Side chains at the interface of a Rikenellaceae peptidase-domain minibinder

A phenylalanine stands out at this site, its ring projecting from a helix near the start of the target chain, with strands and loops nearby. The target is a peptidase S24/S26A/S26B/S26C domain-containing protein from Rikenellaceae.

Target sequence: MKRTVPNRMLFAETRDQLLAGREVVVRVLGQSMLPFFRSGSRITLRPLREGDLRRGHVVLGETDNGHFVVHRILTVGDERVTLLGDGNTVGTETIPRERIYGIVDCGRLHLWLAERWMRLRPLRRYPLAILRRICRK

The starting binder, 63 residues long: QSDPEAFREYIQRHVAFAERLGQNRILLPLEMPGGPDPDDPDADADDRLVEFDPDEPPQPAPP

Computed backbone of the complex, before any changes:
Amino acid sequence: MKRTVPNRMLFAETRDQLLAGREVVVRVLGQSMLPFFRSGSRITLRPLREGDLRRGHVVLGETDNGHFVVHRILTVGDERVTLLGDGNTVGTETIPRERIYGIVDCGRLHLWLAERWMRLRPLRRYPLAILRRICRK
Amino acid sequence: QSDPEAFREYIQRHVAFAERLGQNRILLPLEMPGGPDPDDPDADADDRLVEFDPDEPPQPAPP
């Protein structure tokens, strides 16, 4: 019989494994990382290493209010990092650098395409609206 | 039904399996919400539930 937990517990356990130096493979749920990660796509999270906090990298982070996100870095500041989901046009998250626990493994082509997608931020709402209708649940 | 203790045991079993194989990568066959979407009706669902099968055997992570 299946059981449930709040999603924050899955995130917290994932954080703990990343902080212990382990990689974690899960499936992403939802629309916030379209077009690159459809709901149900498998992702590999790995621990942060020196130099990983860069524009275009996708990270697992936790806001000051305790909300976890897996979103792409837009900007890296001295103490805080600003994230945005690939499937969003507004609603950035700005979180302390110490609350970024891991990074999604991506190749160089993915990062190149992601940079193009980030540059389209004001206009990408139109193709995203189409994709959300096609990729329903 | 929410069961945090069963979930911690589930995680522990998957970690222990990976350790027995000498692997540093853990497969959790679970769906992780990516985060709030301002255009999504579920944007504020902090307590959205994740389903797991407490009897599911662990499997090796993909390469």
């Amino acid at each position: 019989m299946k059981r449930t937990v709040p999603n924050r517990m899955l995130f917290a356990e994932t954080r703990d494994q990343l902080l212990a130096g382990r990689e974690v493979v899960v499936r992403v749920l939802g629309q916030s990382m379209l077009p690159f990660f459809r709901s149900g796509s498998r992702i590999t999270l790995r621990p942060l290493r020196e130099g990983d906090l860069r524009r275009g990298h996708v990270v697992l982070g936790e806001t000051d209010n305790g909300h976890f996100v897996v979103h792409r870095i837009l900007t890296v500041g001295d103490e805080r990092v600003t994230l945005l989901g690939d499937g969003n046009t507004v609603g950035t998250e700005t979180i302390p650098r110490e609350r970024i626990y891991g990074i999604v493994d991506c190749g160089r082509l993915h990062l190149w395409l992601a940079e193009r997608w980030m540059r389209l931020r004001p206009l990408r709402r139109y193709p995203l609206a189409i994709l959300r209708r096609i990729c329903r649940k | 039904q929410s069961d945090p203790e069963a979930f911690r045991e589930y995680i522990q079993r998957h970690v222990a399996f990976a350790e027995r194989l000498g692997q540093n990568r853990i497969l959790l066959p679970l769906e992780m919400p990516g985060g709030p979407d301002p255009d999504d009706p579920d944007a504020d669902a902090d307590d959205r539930l994740v389903e797991f099968d407490p009897d599911e055997p662990p499997q090796p992570a993909p390469p």

Every structure and outcome here is computed, with no affinity measurement behind it. Each mutant carries swaps in the binder and is compared with the template, the best design up to that point.

What does F7N + R25K do? The binder's helical Phe7 touches target Val5, Met9, Leu10 and Glu13, while its Arg25 forms a salt bridge with target Glu23. The pair is predicted to diminish binding. Lys25 keeps the bridge, but Asn7 reaches only Leu10, so the likelier cost is uncovering a largely hydrophobic patch.

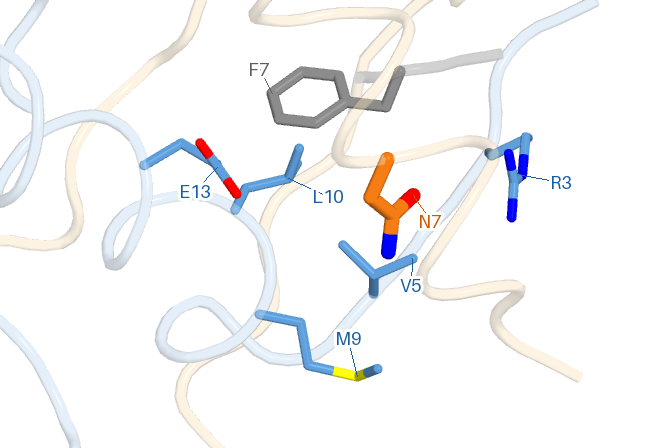
F7N near target Val5, Met9, Leu10 and Glu13, with the old side chain gray, the new one orange and target residues blue. These views use one predicted model apiece and draw its polar contacts as dashes; the discussion ignores those that don't recur across predictions.

How does L30V fare? Binder Leu30 rests against target Leu10 and pairs its backbone with target Arg27. Predicted binding is about the same. Valine keeps both interactions, suggesting that a smaller hydrophobic group suffices.

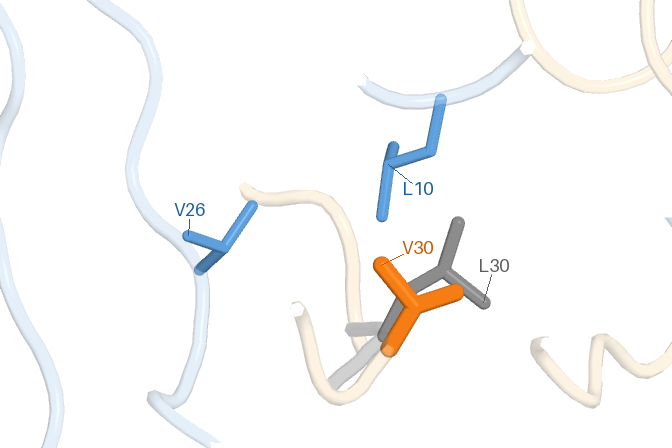
L30V beside target Leu10 and Val26.

And L30M + E31K? This changes the same leucine and binder Glu31, which lies along target Arg27 and Leu29. The computed outcome hardly moves. Met30 preserves the leucine's contacts, while Lys31 retains only Leu29, so touching the Arg27 side chain seems optional.

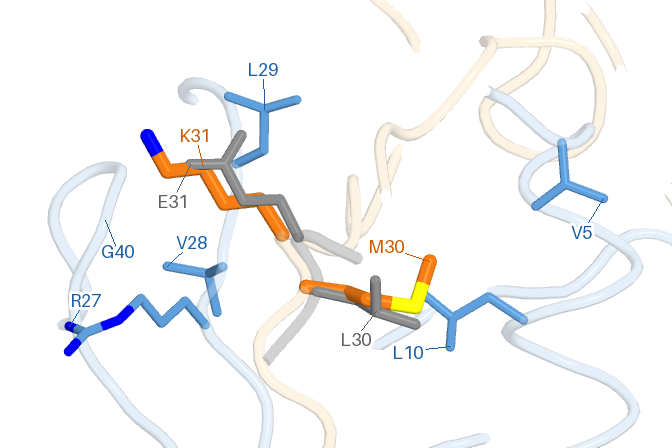
L30M + E31K near target Leu10, Arg27 and Leu29.

What about R25Q + L30K, replacing the residues that face target Glu23 and Leu10? This is a far poorer predicted binder. Gln25 trades the salt bridge for a hydrogen bond, and Lys30 loses the backbone bond to target Arg27. A charge beside Leu10 may disrupt strand pairing, though the swaps are not tested separately.

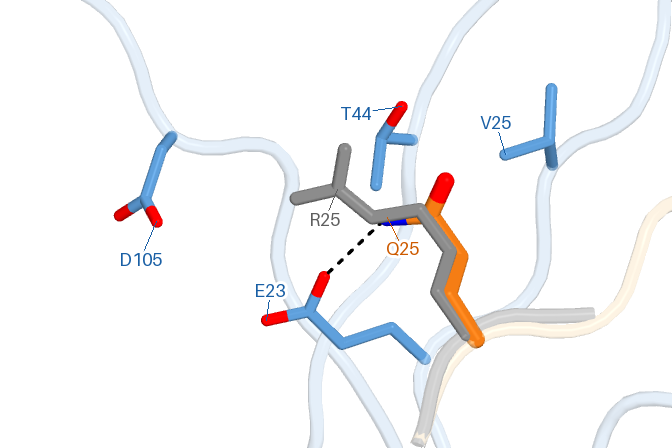
R25Q near target Glu23, Val25 and Thr44.

What follows from E31Y + P33A? Binder Glu31 touches target Arg27 and Leu29, and Pro33 touches target Asn7. The pair is predicted to boost binding and becomes the template. Tyr31 extends to target Gly40, while Ala33 meets Leu29 and makes a backbone hydrogen bond to Asn7. Either could help: tyrosine offers more surface, and alanine has the backbone NH that proline lacks.

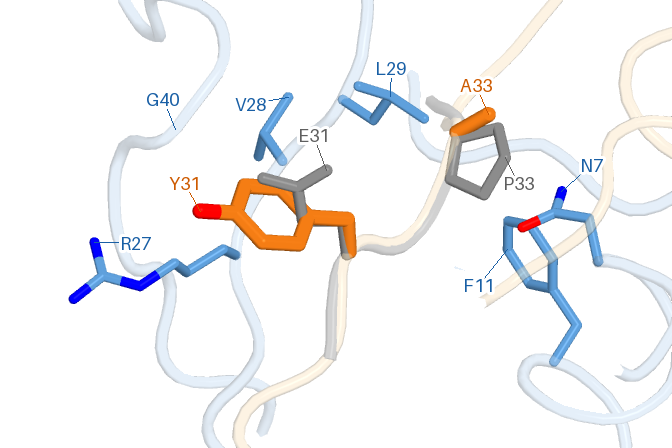
E31Y + P33A among target Asn7, Arg27, Leu29 and Gly40.

Where does F7W + M32K lead? Binder Phe7 covers the patch around target Met9, and Met32 nestles among target Leu10, Phe11, Thr14, Val26 and Leu60, its backbone paired with Arg27 and Leu29. The mutant is computed to be strongly unfavorable. Trp7 keeps most of its contacts, but Lys32 touches only Leu29 and loses the pairing. The hydrophobic pocket probably cannot accommodate a charge.

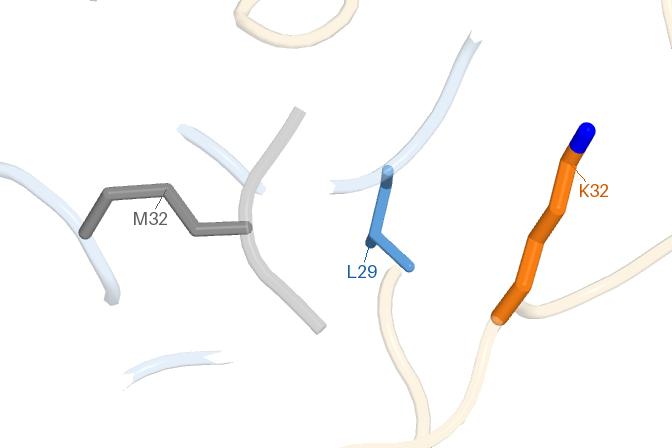
M32K near target Leu29, with the old binder laid onto the new pose.

What does D3N change? Binder Asp3 makes a salt bridge with target Arg3 and a backbone bond with target Thr4. The mutant is a better predicted binder and becomes the template. Asn3 hydrogen-bonds to Arg3 and to the Thr4 backbone, and binder Gln1 gains a bond to Arg3. An amide both donates and accepts hydrogen bonds, which may outweigh the lost charge.

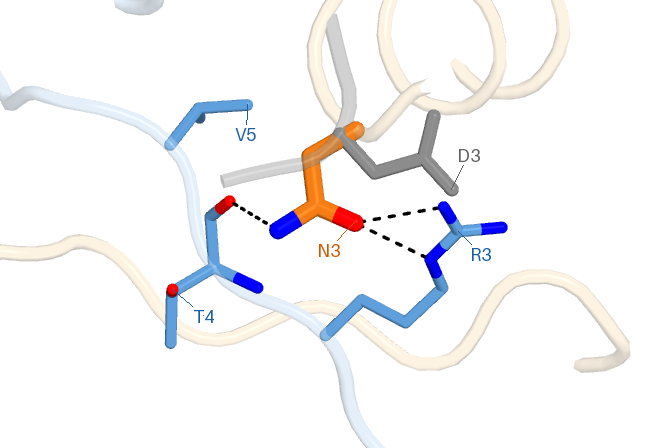
D3N beside target Arg3, Thr4 and Val5.

How about F52L + P54L? Binder Phe52 spans target Arg3, Thr4 and Val5, and Pro54 also leans on Arg3. Together they are predicted to diminish binding sharply. Leu52's side chain reaches only Val5, Leu54 adds a backbone bond to target Met1, and the binder's first few residues lose contacts. The arrangement around the target's N-terminus may be disturbed.

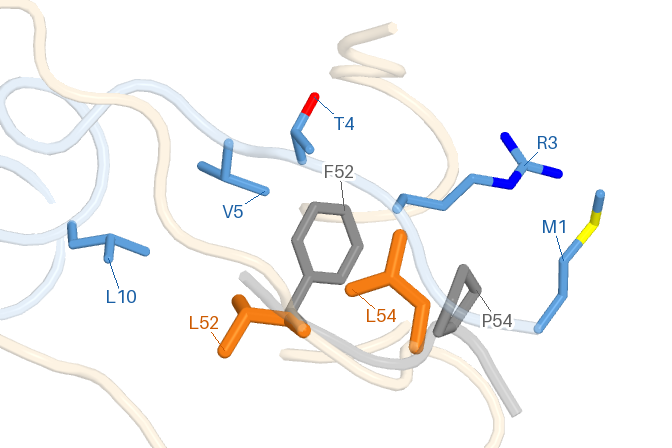
F52L + P54L near target Met1, Arg3, Thr4 and Val5.

What comes of Q1W + M32F? Binder Gln1 bonds through its backbone to target Arg3, and Met32 occupies the pocket by target Phe11. The result is a poorer predicted binder. Trp1 keeps its bond, and Phe32 stays in the pocket, exchanging target Leu60 for Val70, but binder Ala33 and Asp46 each lose a contact. A rigid ring may fit less comfortably, although Trp1 could share the blame.

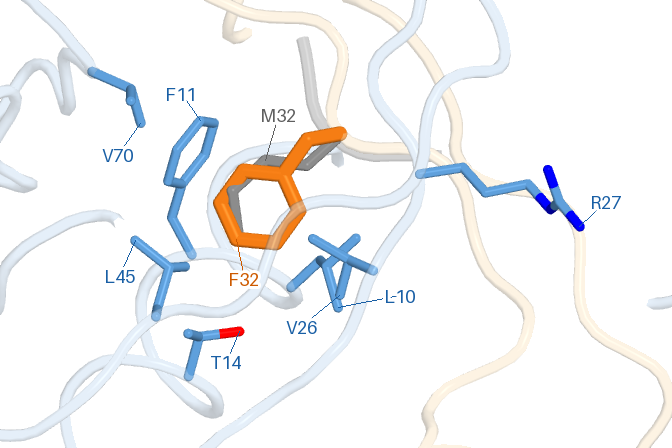
M32F among target Leu10, Phe11, Thr14, Val26 and Val70.

Does R48E make a difference? Binder Arg48 makes a backbone bond with target Asn7. Predicted binding holds level. Glu48 keeps that bond, which probably explains why reversing the charge matters so little.

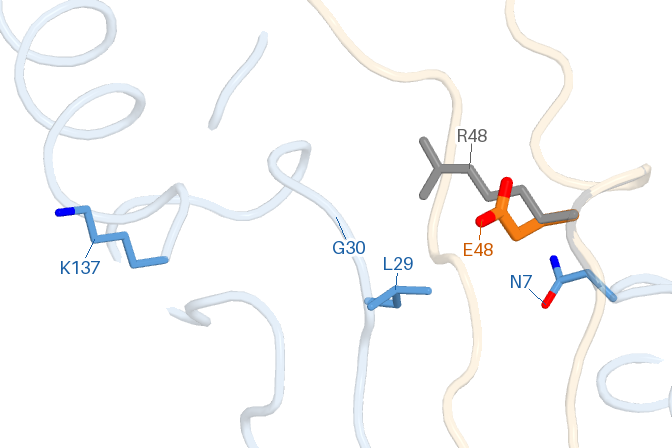
R48E near target Asn7 and Leu29.

What does M32Q do, changing only the residue among target Leu10, Phe11 and Val26? It is computed to be unfavorable. Gln32 keeps the strand pairing and hydrogen-bonds to target Thr14, but loses methionine's reach to target Leu45 and Leu60. That bond apparently cannot repay burying a polar amide.

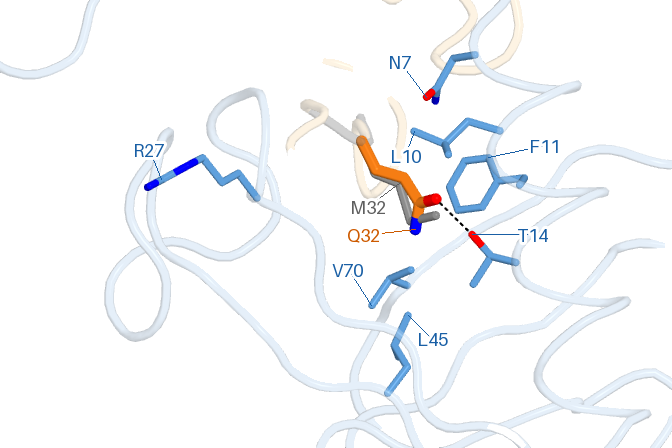
M32Q among target Leu10, Phe11, Thr14 and Leu45.

What happens with G34L + D46N? Binder Gly34 makes only a backbone bond to target Val70, while Asp46 contacts target Asn7, Arg8 and His67. The pair is computed to be favorable and is carried forward as the template. Leu34 settles against target Val28, Met33, Ile43 and Val70. Asn46 adds contacts with target Phe11 and Phe68 and bonds to the backbones of Arg8 and Phe68. Both hydrophobic filling and extra hydrogen bonding could contribute.

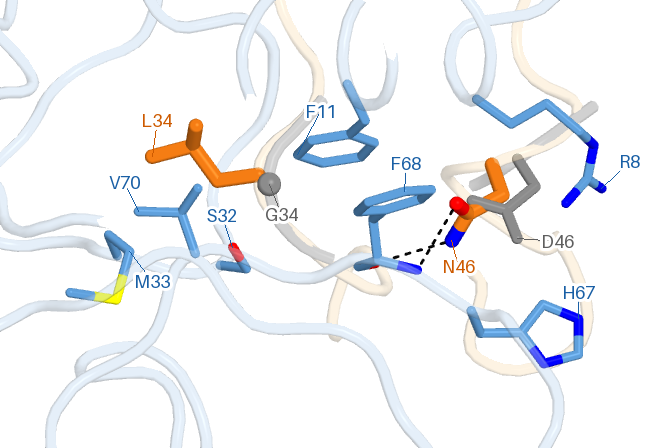
G34L + D46N among target Arg8, Phe11, Met33, His67, Phe68 and Val70.

And Y31E + L49F? Binder Tyr31 lies over target Arg27 and Leu29, and Leu49 touches target Thr4. There is no clear change in predicted binding. Glu31 keeps Leu29 and Phe49 keeps Thr4. The tyrosine looks dispensable, hinting that Ala33 mattered more in their shared gain.

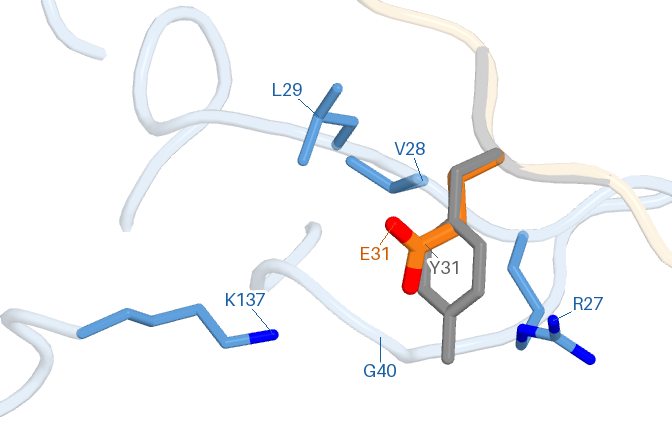
Y31E near target Arg27, Leu29 and Gly40.

How does A6S + L28V turn out? Binder Ala6 touches target Arg3, while Leu28 meets target Val24 and pairs with the Val25 backbone. The mutant is a comparable predicted binder. Both replacements keep these contacts, so modest changes seem tolerated.

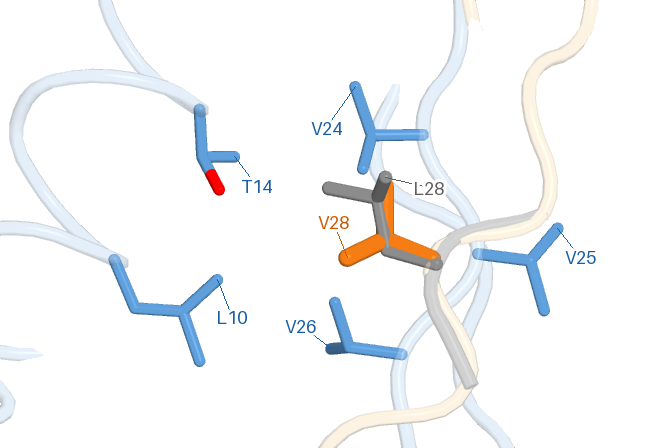
L28V near target Val24, Val25 and Val26.

What of D47E, at the binder's salt bridge with target Arg8? It is computed to be neutral. Glu47 keeps the bridge, the flexible arginine presumably accommodating the extra length.

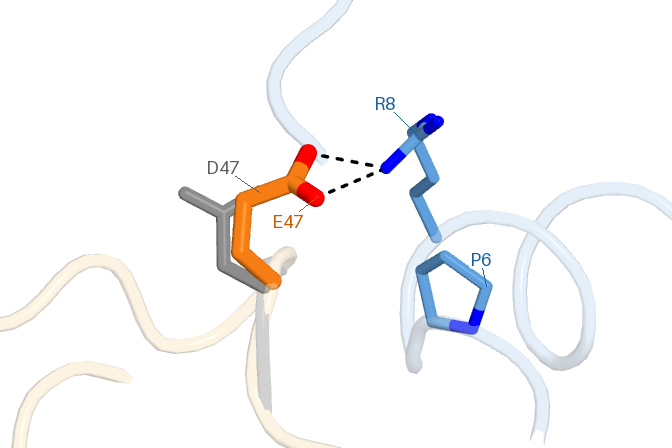
D47E beside target Pro6 and Arg8.

What does F52L do alone, removing the ring over target Arg3, Thr4 and Val5? Predicted binding stays about level. Leu52 keeps its backbone bond and side-chain contact with Arg3. The earlier large loss therefore probably involves Leu54 or the combination, though the template has since changed.

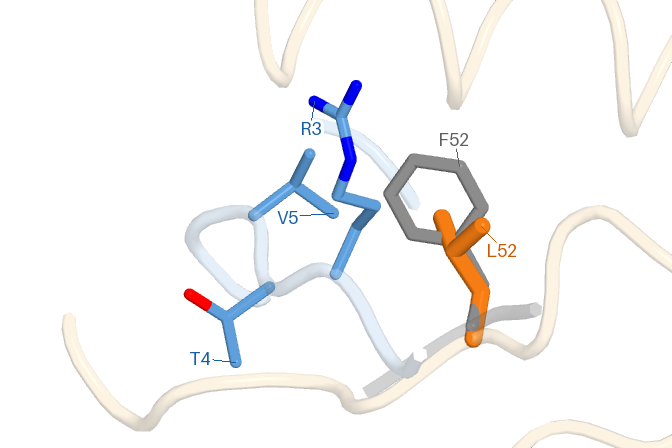
F52L beside target Arg3, Thr4 and Val5.

What does R25K + P54E bring? Binder Arg25 bridges to target Glu23, and Pro54 rests on target Arg3. The mutant and template are similar predicted binders. Lys25 loses its salt bridge, while Glu54 gains one with Arg3 and bonds to the target's Met1 backbone. The effects may cancel or both be small, but neither original residue seems essential.

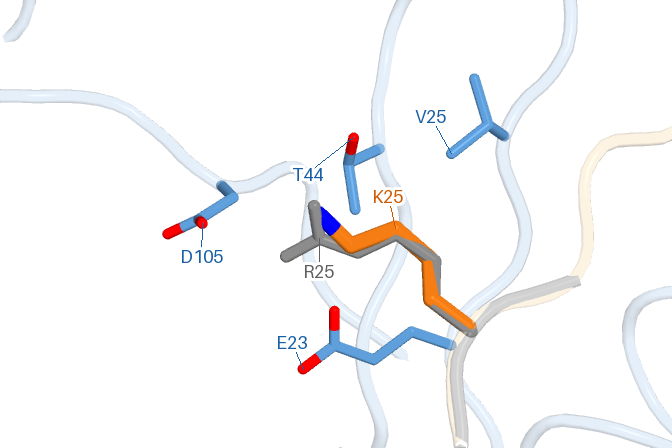
R25K near target Glu23, Val25 and Thr44.

The best design carries D3N + E31Y + P33A + G34L + D46N and is a far better predicted binder than the start, with a confidently modelled interface.

Its sequence is: QSNPEAFREYIQRHVAFAERLGQNRILLPLYMALGPDPDDPDADANDRLVEFDPDEPPQPAPP

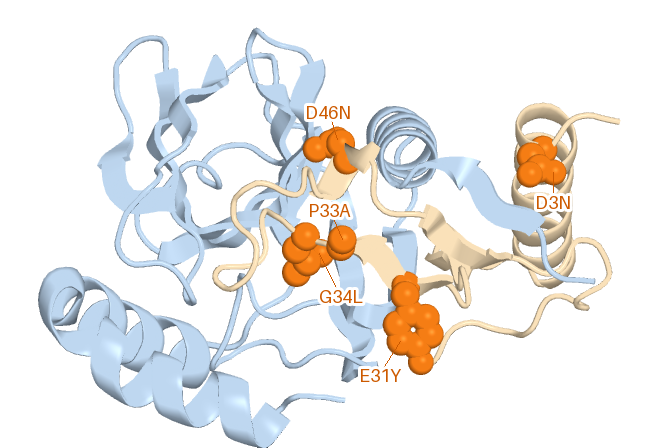
The final complex, with the target pale blue, the binder pale orange and side chains that differ from the start as orange spheres.

So what does this target want? The predictions favor backbone pairing along target Glu23 to Leu29 and Arg3 to Asn7, supported by hydrophobic side chains. Methionine is preferred at binder position 32, in the pocket by target Phe11. Phenylalanine suits position 7, and leucine, valine or methionine suits position 30. Asparagine is favored at position 3, as are alanine at 33 and leucine at 34 with asparagine at 46, although those last three arrive in paired swaps. Binder positions 28, 31 and 47 to 49 allow some variation.

The predictions argue against glutamine at binder position 32. With less certainty, since other swaps accompany them, they also discourage lysine or phenylalanine there, lysine at 30, asparagine at 7, and leucines at both 52 and 54.